A glutamine sits among the largely hydrophobic strand residues that form the binding site on this target, a SnoaL-like protein from Actinomycetes. Facing it is a 70-residue minibinder that presents two helices.

Target sequence: MNCLHRLMVSHHDHLADWLSEGKPGSFQAFLDAHDPDFSLVTVPGELLDLAALRSGLSRGGGSRPGLRIRISDMTHLIPGVCQFREQHEVDNRVVDMRIVTAVVRDGRVLGLQETARPVAED

Starting binder sequence: RRELRRRLSLRLRRLMRRRRRRHKEWVEIVENAVRDDGGNDPDEVRVVKEVIQKQFQRHEEYMRRLERRR

In silico complex, binder last:
């Protein structure tokens, strides 16, 4: 239980460090935390594999100055599967909110479903 | 005016069908991976699938409302 929460927090911190500050080590750590068979359905409904995710993010280092990502309200459904709220903040202002279901296998992220949630909702 | 609304409605329906198709593909990939990981009983896999599908349904409703307001 705590391992899954720590993994999701660490995973999103690595992504936020890449996007906000362009830390190459963070991007590599983010990528390394995925199962080779990773799949993602994005907020717009695109299906991406790991290569597509890497390609889409590879030019994004430092593109979101001040970005932080906060994980909250995690529910554990079965071992290795959780749902949580993912909040994006820029300079301490909430700019996006998502509901995410994550599937973890062997300590790596195998699957993500990202869906939109209204920012005005607490 | 009616023709424009009809064309926008058809476009929205195509978008929603594409989103559903992509989501279904993702659910199948995840369901198979969870099952193959071993130790998960079929009822647990079914519950996960239901939660994932409900999350997507709520998202579709939200996106539909946003697109109608746009």
């Amino acid at each position: 239980m705590n391992c899954l929460h720590r993994l999701m927090v660490s995973h999103h911190d690595h992504l936020a460090d890449w996007l906000s500050e362009g830390k190459p080590g963070s991007f590599q750590a983010f990528l390394d935390a995925h199962d080779p068979d990773f799949s993602l359905v994005t907020v717009p409904g695109e299906l991406l594999d790991l290569a597509a995710l890497r390609s889409g993010l590879s030019r994004g280092g430092g593109s979101r100055p001040g970005l932080r990502i906060r994980i909250s309200d995690m529910t554990h459904l079965i071992p290795g599967v959780c749902q949580f709220r993912e909040q994006h903040e820029v300079d301490n202002r909430v700019v996006d909110m998502r509901i995410v279901t994550a599937v973890v296998r062997d300590g790596r992220v195998l699957g993500l479903q990202e869906t939109a949630r209204p920012v005005a909702e607490d | 005016r009616r023709e424009l609304r009809r064309r926008l409605s058809l476009r929205l329906r195509r978008l929603m069908r594409r989103r559903r198709r992509r989501h279904k593909e993702w659910v199948e990939i995840v369901e198979n991976a969870v099952r193959d990981d071993g130790g998960n009983d079929p009822d647990e896999v079914r519950v996960v699938k239901e939660v994932i599908q409900k999350q997507f349904q709520r998202h579709e409703e939200y996106m539909r409302r946003l697109e109608r307001r746009r």

That glutamine is the target's Gln113. Every structure and outcome here comes from computation, and no affinity has been measured. Replacements are always in the binder, and each mutant is built from and compared with the baseline, the best design up to that point.

Does arginine in place of Ile29 confer improved predicted recognition of the target?

Prediction: Yes, recognition improves. Ile29, in the first helix, rests against target Ser39, whereas arginine only grazes Ser39 and Leu47. Binder Gln55 also loses hydrogen bonds, so the contacts do not explain the gain. This mutant becomes the baseline.

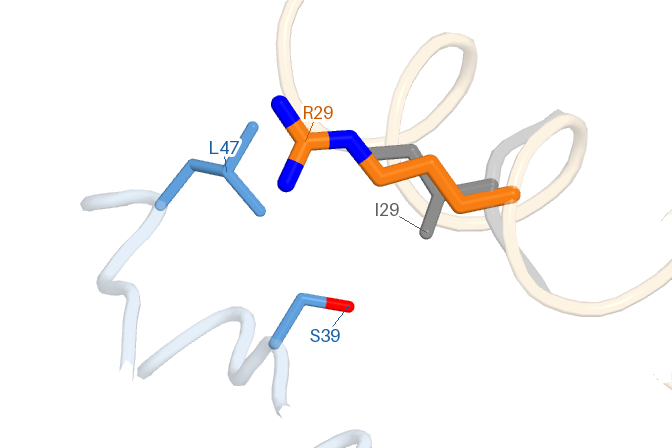
Arginine (orange) in place of Ile29 (gray), with target Ser39 and Leu47 (blue). Dashes in these pictures mark polar contacts in a single prediction; a bond that most other predictions lack is treated as absent in the text.

Suppose tyrosine were introduced in place of Arg19. What would happen to modelled binding?

Prediction: It would probably weaken a great deal. From the first helix, Arg19 hydrogen-bonds to the backbone of target Pro44. Tyrosine instead lies against Pro44 and Gly45. A rigid, bulky ring may fit this turn of the target less well than a flexible chain. The baseline stays.

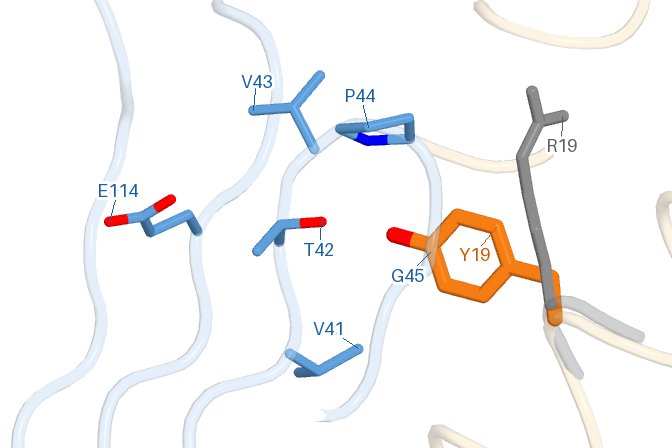
Tyrosine in place of Arg19, near target Val43, Pro44 and Gly45.

With lysine in place of Arg18 and valine in place of Glu44, how does predicted binding look?

Prediction: Very poor; binding deteriorates sharply. Arg18 forms a salt bridge with target Glu46, but lysine finds no lasting partner despite having the same charge. In the second helix, valine keeps the glutamate's contact with target Ile78 and adds Val81. The whole binder also shifts, and neither replacement can be singled out. Both are dropped.

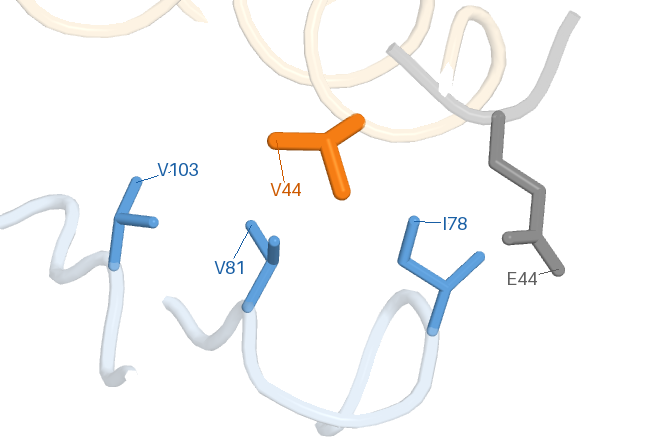
Valine in place of Glu44, near target Ile78, Val81 and Val103, with the old binder laid onto the new pose.

Indicate whether glutamate in place of Val30 raises, lowers or preserves computed binding.

Prediction: It lowers it greatly. Val30, in the first helix, makes a hydrophobic contact with target Val103, and the mutant cannot be placed reliably on the target. The likely cause is the cost of stripping water from a carboxylate against a nonpolar surface. Valine stays.

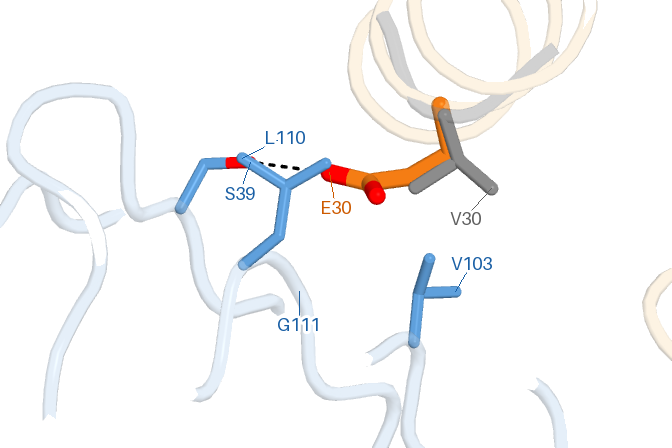
Glutamate in place of Val30, near target Ser39, Val103, Leu110 and Gly111.

Pick the word for modelled binding with glutamine in place of Glu25, leucine in place of Ile52 and tyrosine in place of His59: stronger or weaker?

Prediction: Much weaker. Glutamine gives up the contact Glu25 has with target Leu47, while leucine still meets target Thr101. His59, in the second helix, hydrogen-bonds to the backbone of target Val43 and Ala116; tyrosine keeps the bond to Val43 but loses Ala116. The larger ring may fit poorly, though the other replacements could equally be responsible. None is kept.

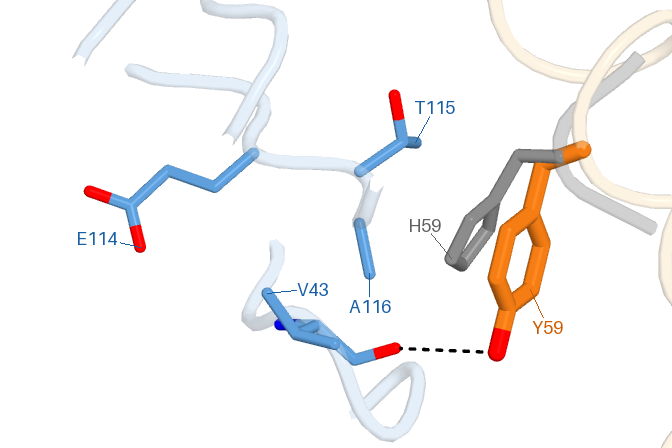
Tyrosine in place of His59, near target Val43, Thr115 and Ala116.

Could you tell me whether threonine in place of Asn40, with alanine in place of Tyr62, improves predicted affinity?

Prediction: No, affinity drops steeply. Asn40, in the loop between the helices, only brushes target Ile78, and threonine makes no lasting contact. Tyr62 covers target Ala116 and Pro118, whereas alanine scarcely reaches Pro118. Rings stack well on proline, so losing this one is a plausible cause, although it is not tested alone. The baseline stands.

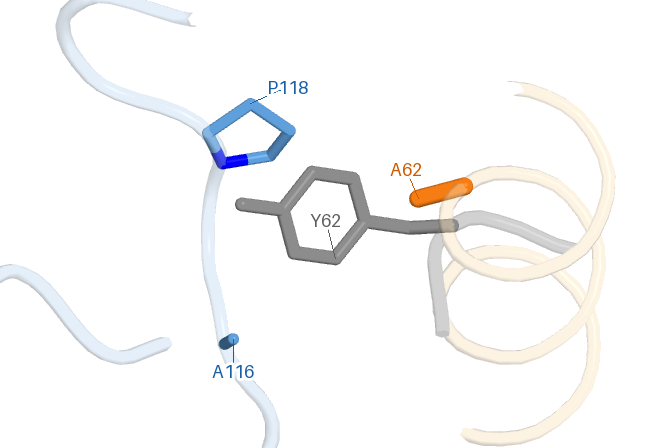
Alanine in place of Tyr62, near target Ala116 and Pro118.

Does leucine in place of Arg18, with aspartate in place of Arg22, confer improved predicted recognition?

Prediction: No, recognition worsens. Both arginines, a helical turn apart, form salt bridges with target Glu46. Leucine makes no lasting contact, and aspartate keeps only the one with target Leu47. Trading positive charges for a negative one near a glutamate probably accounts for the decline. Both arginines stay.

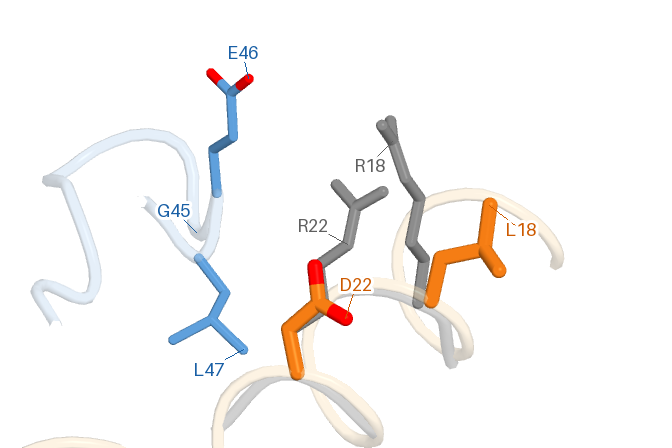
Aspartate in place of Arg22 and leucine in place of Arg18, near target Gly45, Glu46 and Leu47.

Suppose isoleucine were introduced in place of Ala33. What would happen to modelled binding?

Prediction: It would probably weaken. Late in the first helix, Ala33 lightly touches target Arg105 and Leu110, and isoleucine presses more fully on Leu110. The added contact brings no benefit, perhaps because a branched side chain hinders the helix's close approach. Alanine stays.

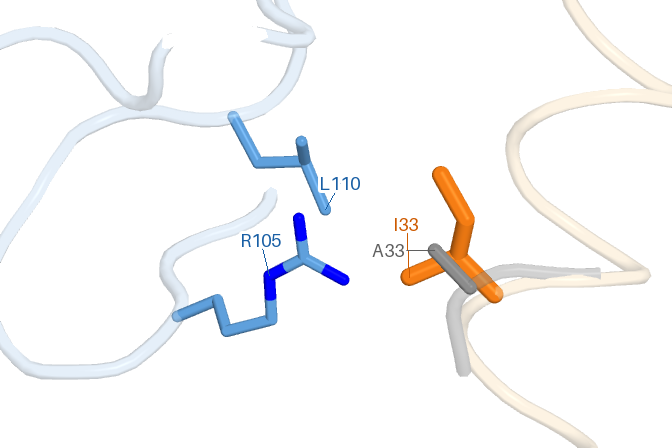
Isoleucine in place of Ala33, near target Arg105 and Leu110.

With glutamine in place of Arg19 and tryptophan in place of Tyr62, how does predicted binding look?

Prediction: Very poor. In the baseline, Arg19 bonds to the backbone of target Pro44 and Tyr62 lies on target Ala116 and Pro118. The mutant has no dependable placement, so there are no new contacts to show which replacement does the harm. Neither is kept.

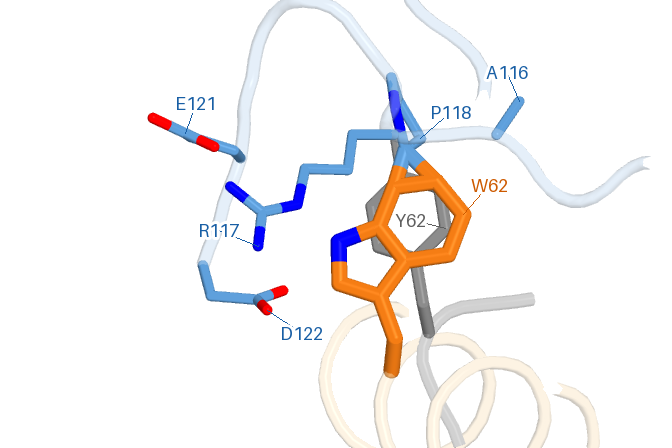
Tryptophan in place of Tyr62, near target Ala116, Arg117 and Pro118.

Indicate whether phenylalanine in place of Arg19 raises, lowers or preserves computed binding.

Prediction: It lowers it greatly. Like tyrosine, phenylalanine exchanges the hydrogen bond to target Pro44 for contact with Pro44 and Gly45. Binder Arg18 also loses its salt bridge. The two results suggest that the aromatic ring is the difficulty, with or without a hydroxyl. Arginine stays.

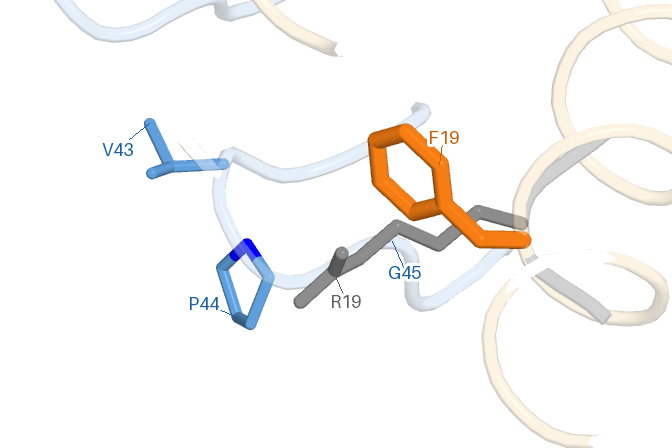
Phenylalanine in place of Arg19, near target Val43, Pro44 and Gly45.

Pick the word for modelled binding with lysine in place of Arg29, arginine in place of Glu44 and isoleucine in place of Gln55: stronger or weaker?

Prediction: Much weaker. Lysine settles against target Leu47, and the new arginine swaps contact with target Ile78 for a hydrogen bond to the backbone of Pro79. Gln55, in the second helix, touches target Ile99 and hydrogen-bonds to Thr115; isoleucine meets only Thr101. A nonpolar side chain may leave this polar patch unsatisfied, but its effect is not isolated. All are dropped.

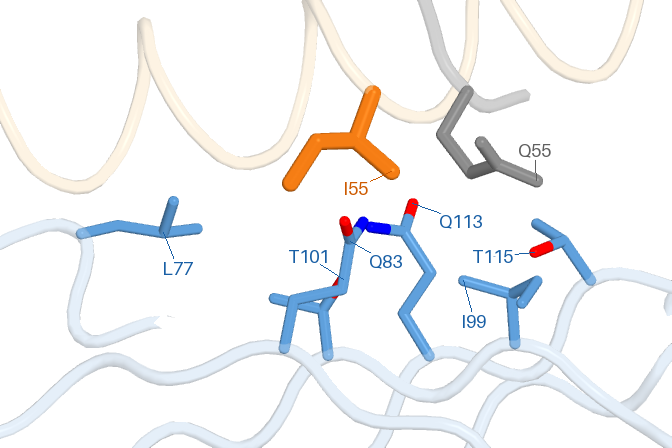
Isoleucine in place of Gln55, near target Gln83, Ile99, Thr101, Gln113 and Thr115.

I'd be obliged if you could say whether glutamine in place of Glu44, with leucine in place of Ile52, improves predicted affinity.

Prediction: No, affinity falls sharply. These second-helix positions still touch target Ile78 and Thr101, respectively. Elsewhere, binder Gln55 gains hydrogen bonds, while binder Arg18, Glu25 and Trp26 lose interactions. The local contacts do not explain so large a fall from such conservative replacements. The baseline holds.

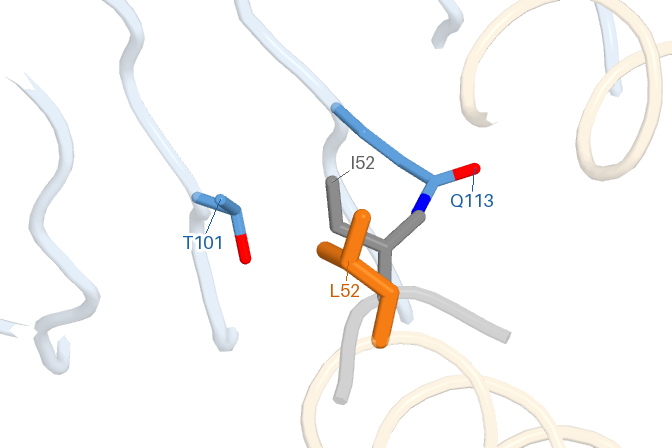
Leucine in place of Ile52, near target Thr101 and Gln113.

Do histidine in place of Trp26, tryptophan in place of Asn40 and isoleucine in place of Val51 confer improved predicted recognition?

Prediction: Yes, recognition improves. Trp26, in the first helix, spreads across the target's strands and bonds to the backbone of Ser39 and Leu112. The smaller histidine hydrogen-bonds to Ser39 and still touches Leu40, Val41 and Gly111. The new tryptophan reaches from the loop to target Val103 and Arg105 and bonds to the backbone of Pro79, while isoleucine keeps the contact with target Leu77.

The loop's wider reach may help, but credit belongs to the set, which enters the baseline. Binder Arg18 loses its salt bridge and Arg19 its bond to target Pro44, so neither interaction seems indispensable.

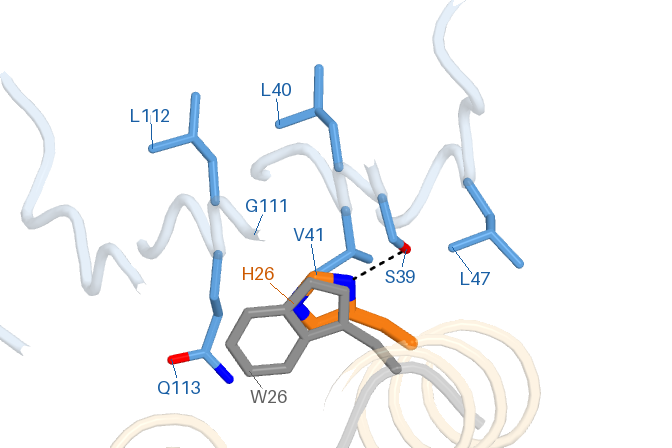
Histidine in place of Trp26, near target Ser39, Leu40, Val41, Gly111 and Leu112.

Suppose lysine were introduced in place of Asp36. What would happen to modelled binding?

Prediction: Probably little change at all. Neither residue engages the target from this spot near the end of the first helix, which may be why reversing the charge is tolerated. Binder Asp37 loses its salt bridge to target Arg105 and binder Trp40 changes partners, at no evident net cost. The baseline keeps aspartate.

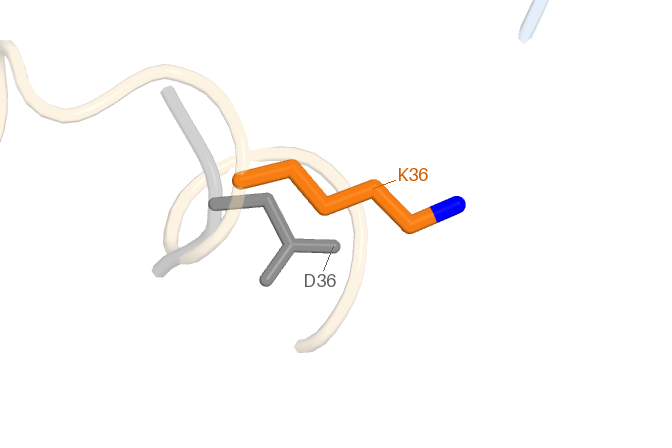
Lysine in place of Asp36, with no target residue close enough to be drawn.

With leucine in place of Ala33, isoleucine in place of Val47 and leucine in place of Ile51, how does predicted binding look?

Prediction: Very poor; binding deteriorates greatly. In the baseline these positions touch target Leu110, Ile78 and Leu77, respectively, and the backbone of Ala33 bonds to target Arg105. No trustworthy arrangement emerges for the mutant. Crowding at position 33 would agree with the earlier isoleucine result, though the other replacements may contribute. None is retained.

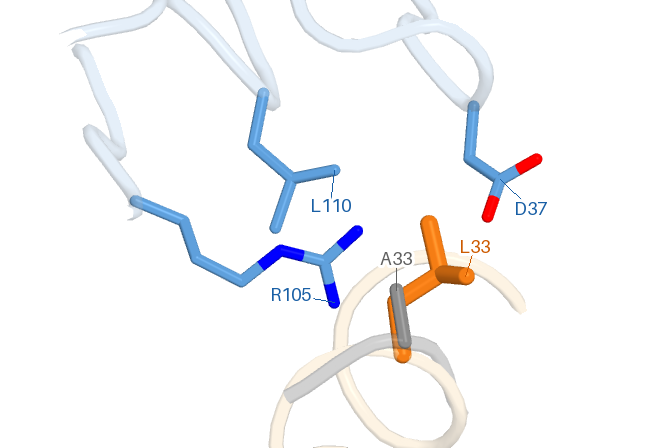
Leucine in place of Ala33, near target Asp37, Arg105 and Leu110.

Indicate whether asparagine in place of His23, with glutamine in place of Trp40, raises, lowers or preserves computed binding.

Prediction: It lowers it greatly. His23, in the first helix, lies against target Val41 and Gln113 and hydrogen-bonds to the latter; asparagine keeps only the bond. Glutamine loses the hold Trp40 has on target Pro79, Val103 and Arg105. Small amides probably cannot supply the surface these rings cover, though the share of each is unknown. Both rings stay.

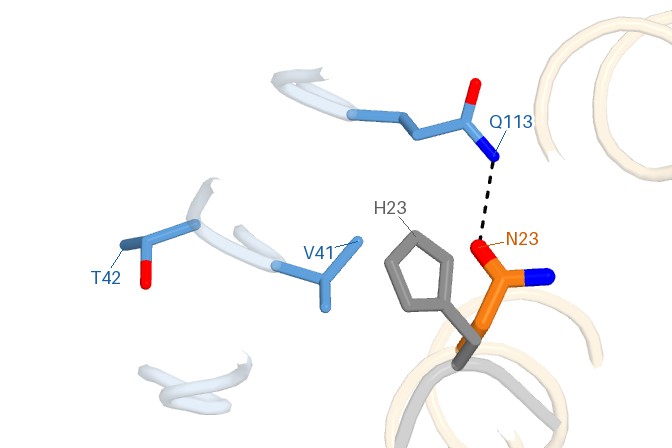
Asparagine in place of His23, near target Val41, Thr42 and Gln113.

Pick the word for modelled binding with proline in place of Arg7 and leucine in place of Val34: stronger or weaker?

Prediction: Stronger. Position 7 lies in a loop and has no lasting target contact before or after. Val34, in the first helix, only skims target Val103 and Leu110, whereas the longer leucine sits firmly against Leu110. Better hydrophobic fit is a reasonable inference, but proline could also act through the binder's shape. Both join the baseline, even though binder Trp40 loses its contacts with target Pro79 and Val103.

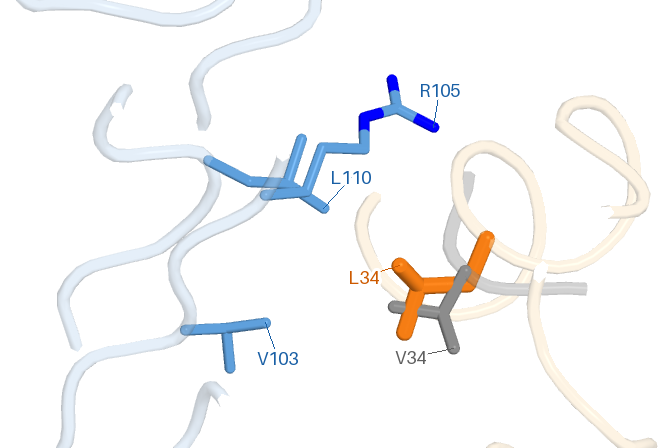
Leucine in place of Val34, near target Val103, Arg105 and Leu110.

Could you tell me whether alanine in place of Val47 improves predicted affinity?

Prediction: No, affinity is steady. Val47, in the second helix, rests on target Ile78, which alanine hardly reaches. Binder Ile51, a turn along, picks up contact with Ile78 and may compensate. The baseline keeps valine.

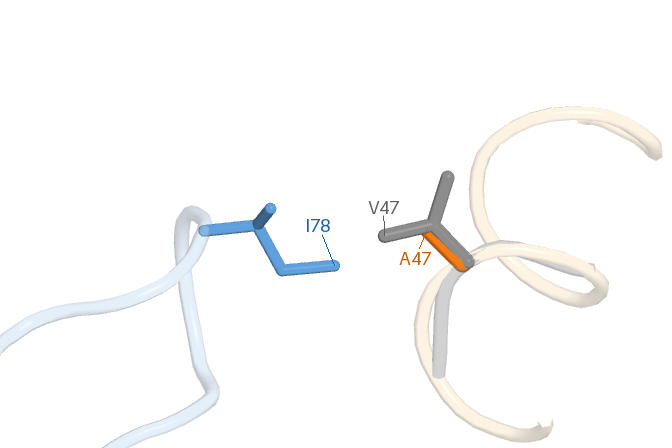
Alanine in place of Val47, near target Ile78.

Does serine in place of Arg19, with histidine in place of Tyr62, confer improved predicted recognition?

Prediction: No; recognition is essentially unaffected. Serine gives up the bond to target Pro44 and just grazes Gly45. Histidine covers target Ala116 through Val119, as tyrosine does, and adds hydrogen bonds to the backbone of Arg117 and Val119. Either both replacements are tolerated or a gain offsets a loss. The baseline is unchanged.

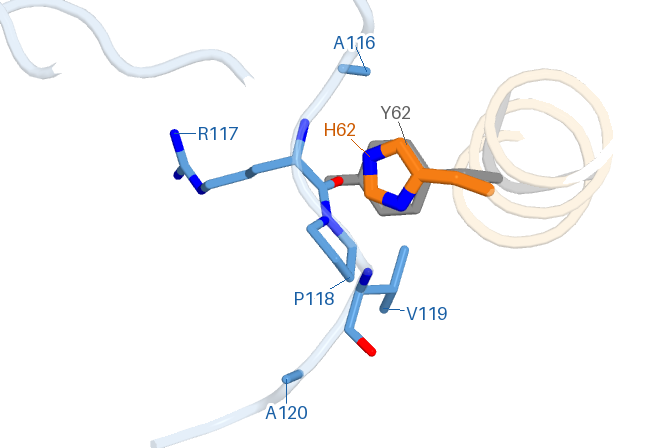
Histidine in place of Tyr62, near target Ala116, Arg117, Pro118 and Val119.

The best design overall carries Pro7, His26, Arg29, Leu34, Trp40 and Ile51. It is predicted to bind far better than the starting binder, and its interface is modelled with confidence.

Final binder sequence: RRELRRPLSLRLRRLMRRRRRRHKEHVERVENALRDDGGWDPDEVRVVKEIIQKQFQRHEEYMRRLERRR

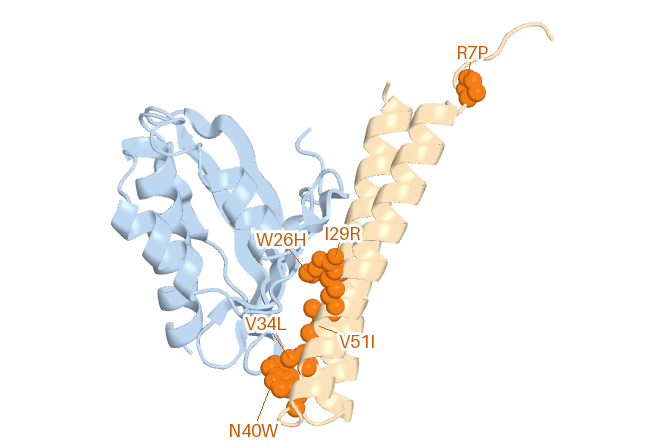
The final complex, with the target pale blue, the binder pale orange and side chains that differ from the start as orange spheres.

The predictions favor a binder that covers the target's hydrophobic strands with closely fitted side chains. On the first helix, that means valine at position 30 against target Val103, and a small alanine at 33 beside leucine at 34 against target Leu110. Histidines at 23 and 26 combine ring contact with hydrogen bonds to target Gln113 and Ser39, respectively. Arginine is favored over isoleucine at 29, and positive charge seems suited to the area near target Glu46. Tryptophan at loop position 40 belongs to an improved combination, although it is not among the firm final contacts.

On the second helix, the predictions favor nonpolar residues at 47 and 51 over target Leu77, Ile78 and Val81, with some latitude in size at 47. Binder Ile52 lies against target Gln113, Gln55 supplies a polar partner for target Gln83 and Thr115, and His59 bonds to the backbone of target Ala116. These three are altered only in combinations, all unfavorable. Position 62 appears to want a tyrosine or histidine ring along the target's Pro118 loop.

The clearest things to avoid, according to the predictions, are a negative charge at binder position 30, added bulk at 33, and tyrosine or phenylalanine at 19.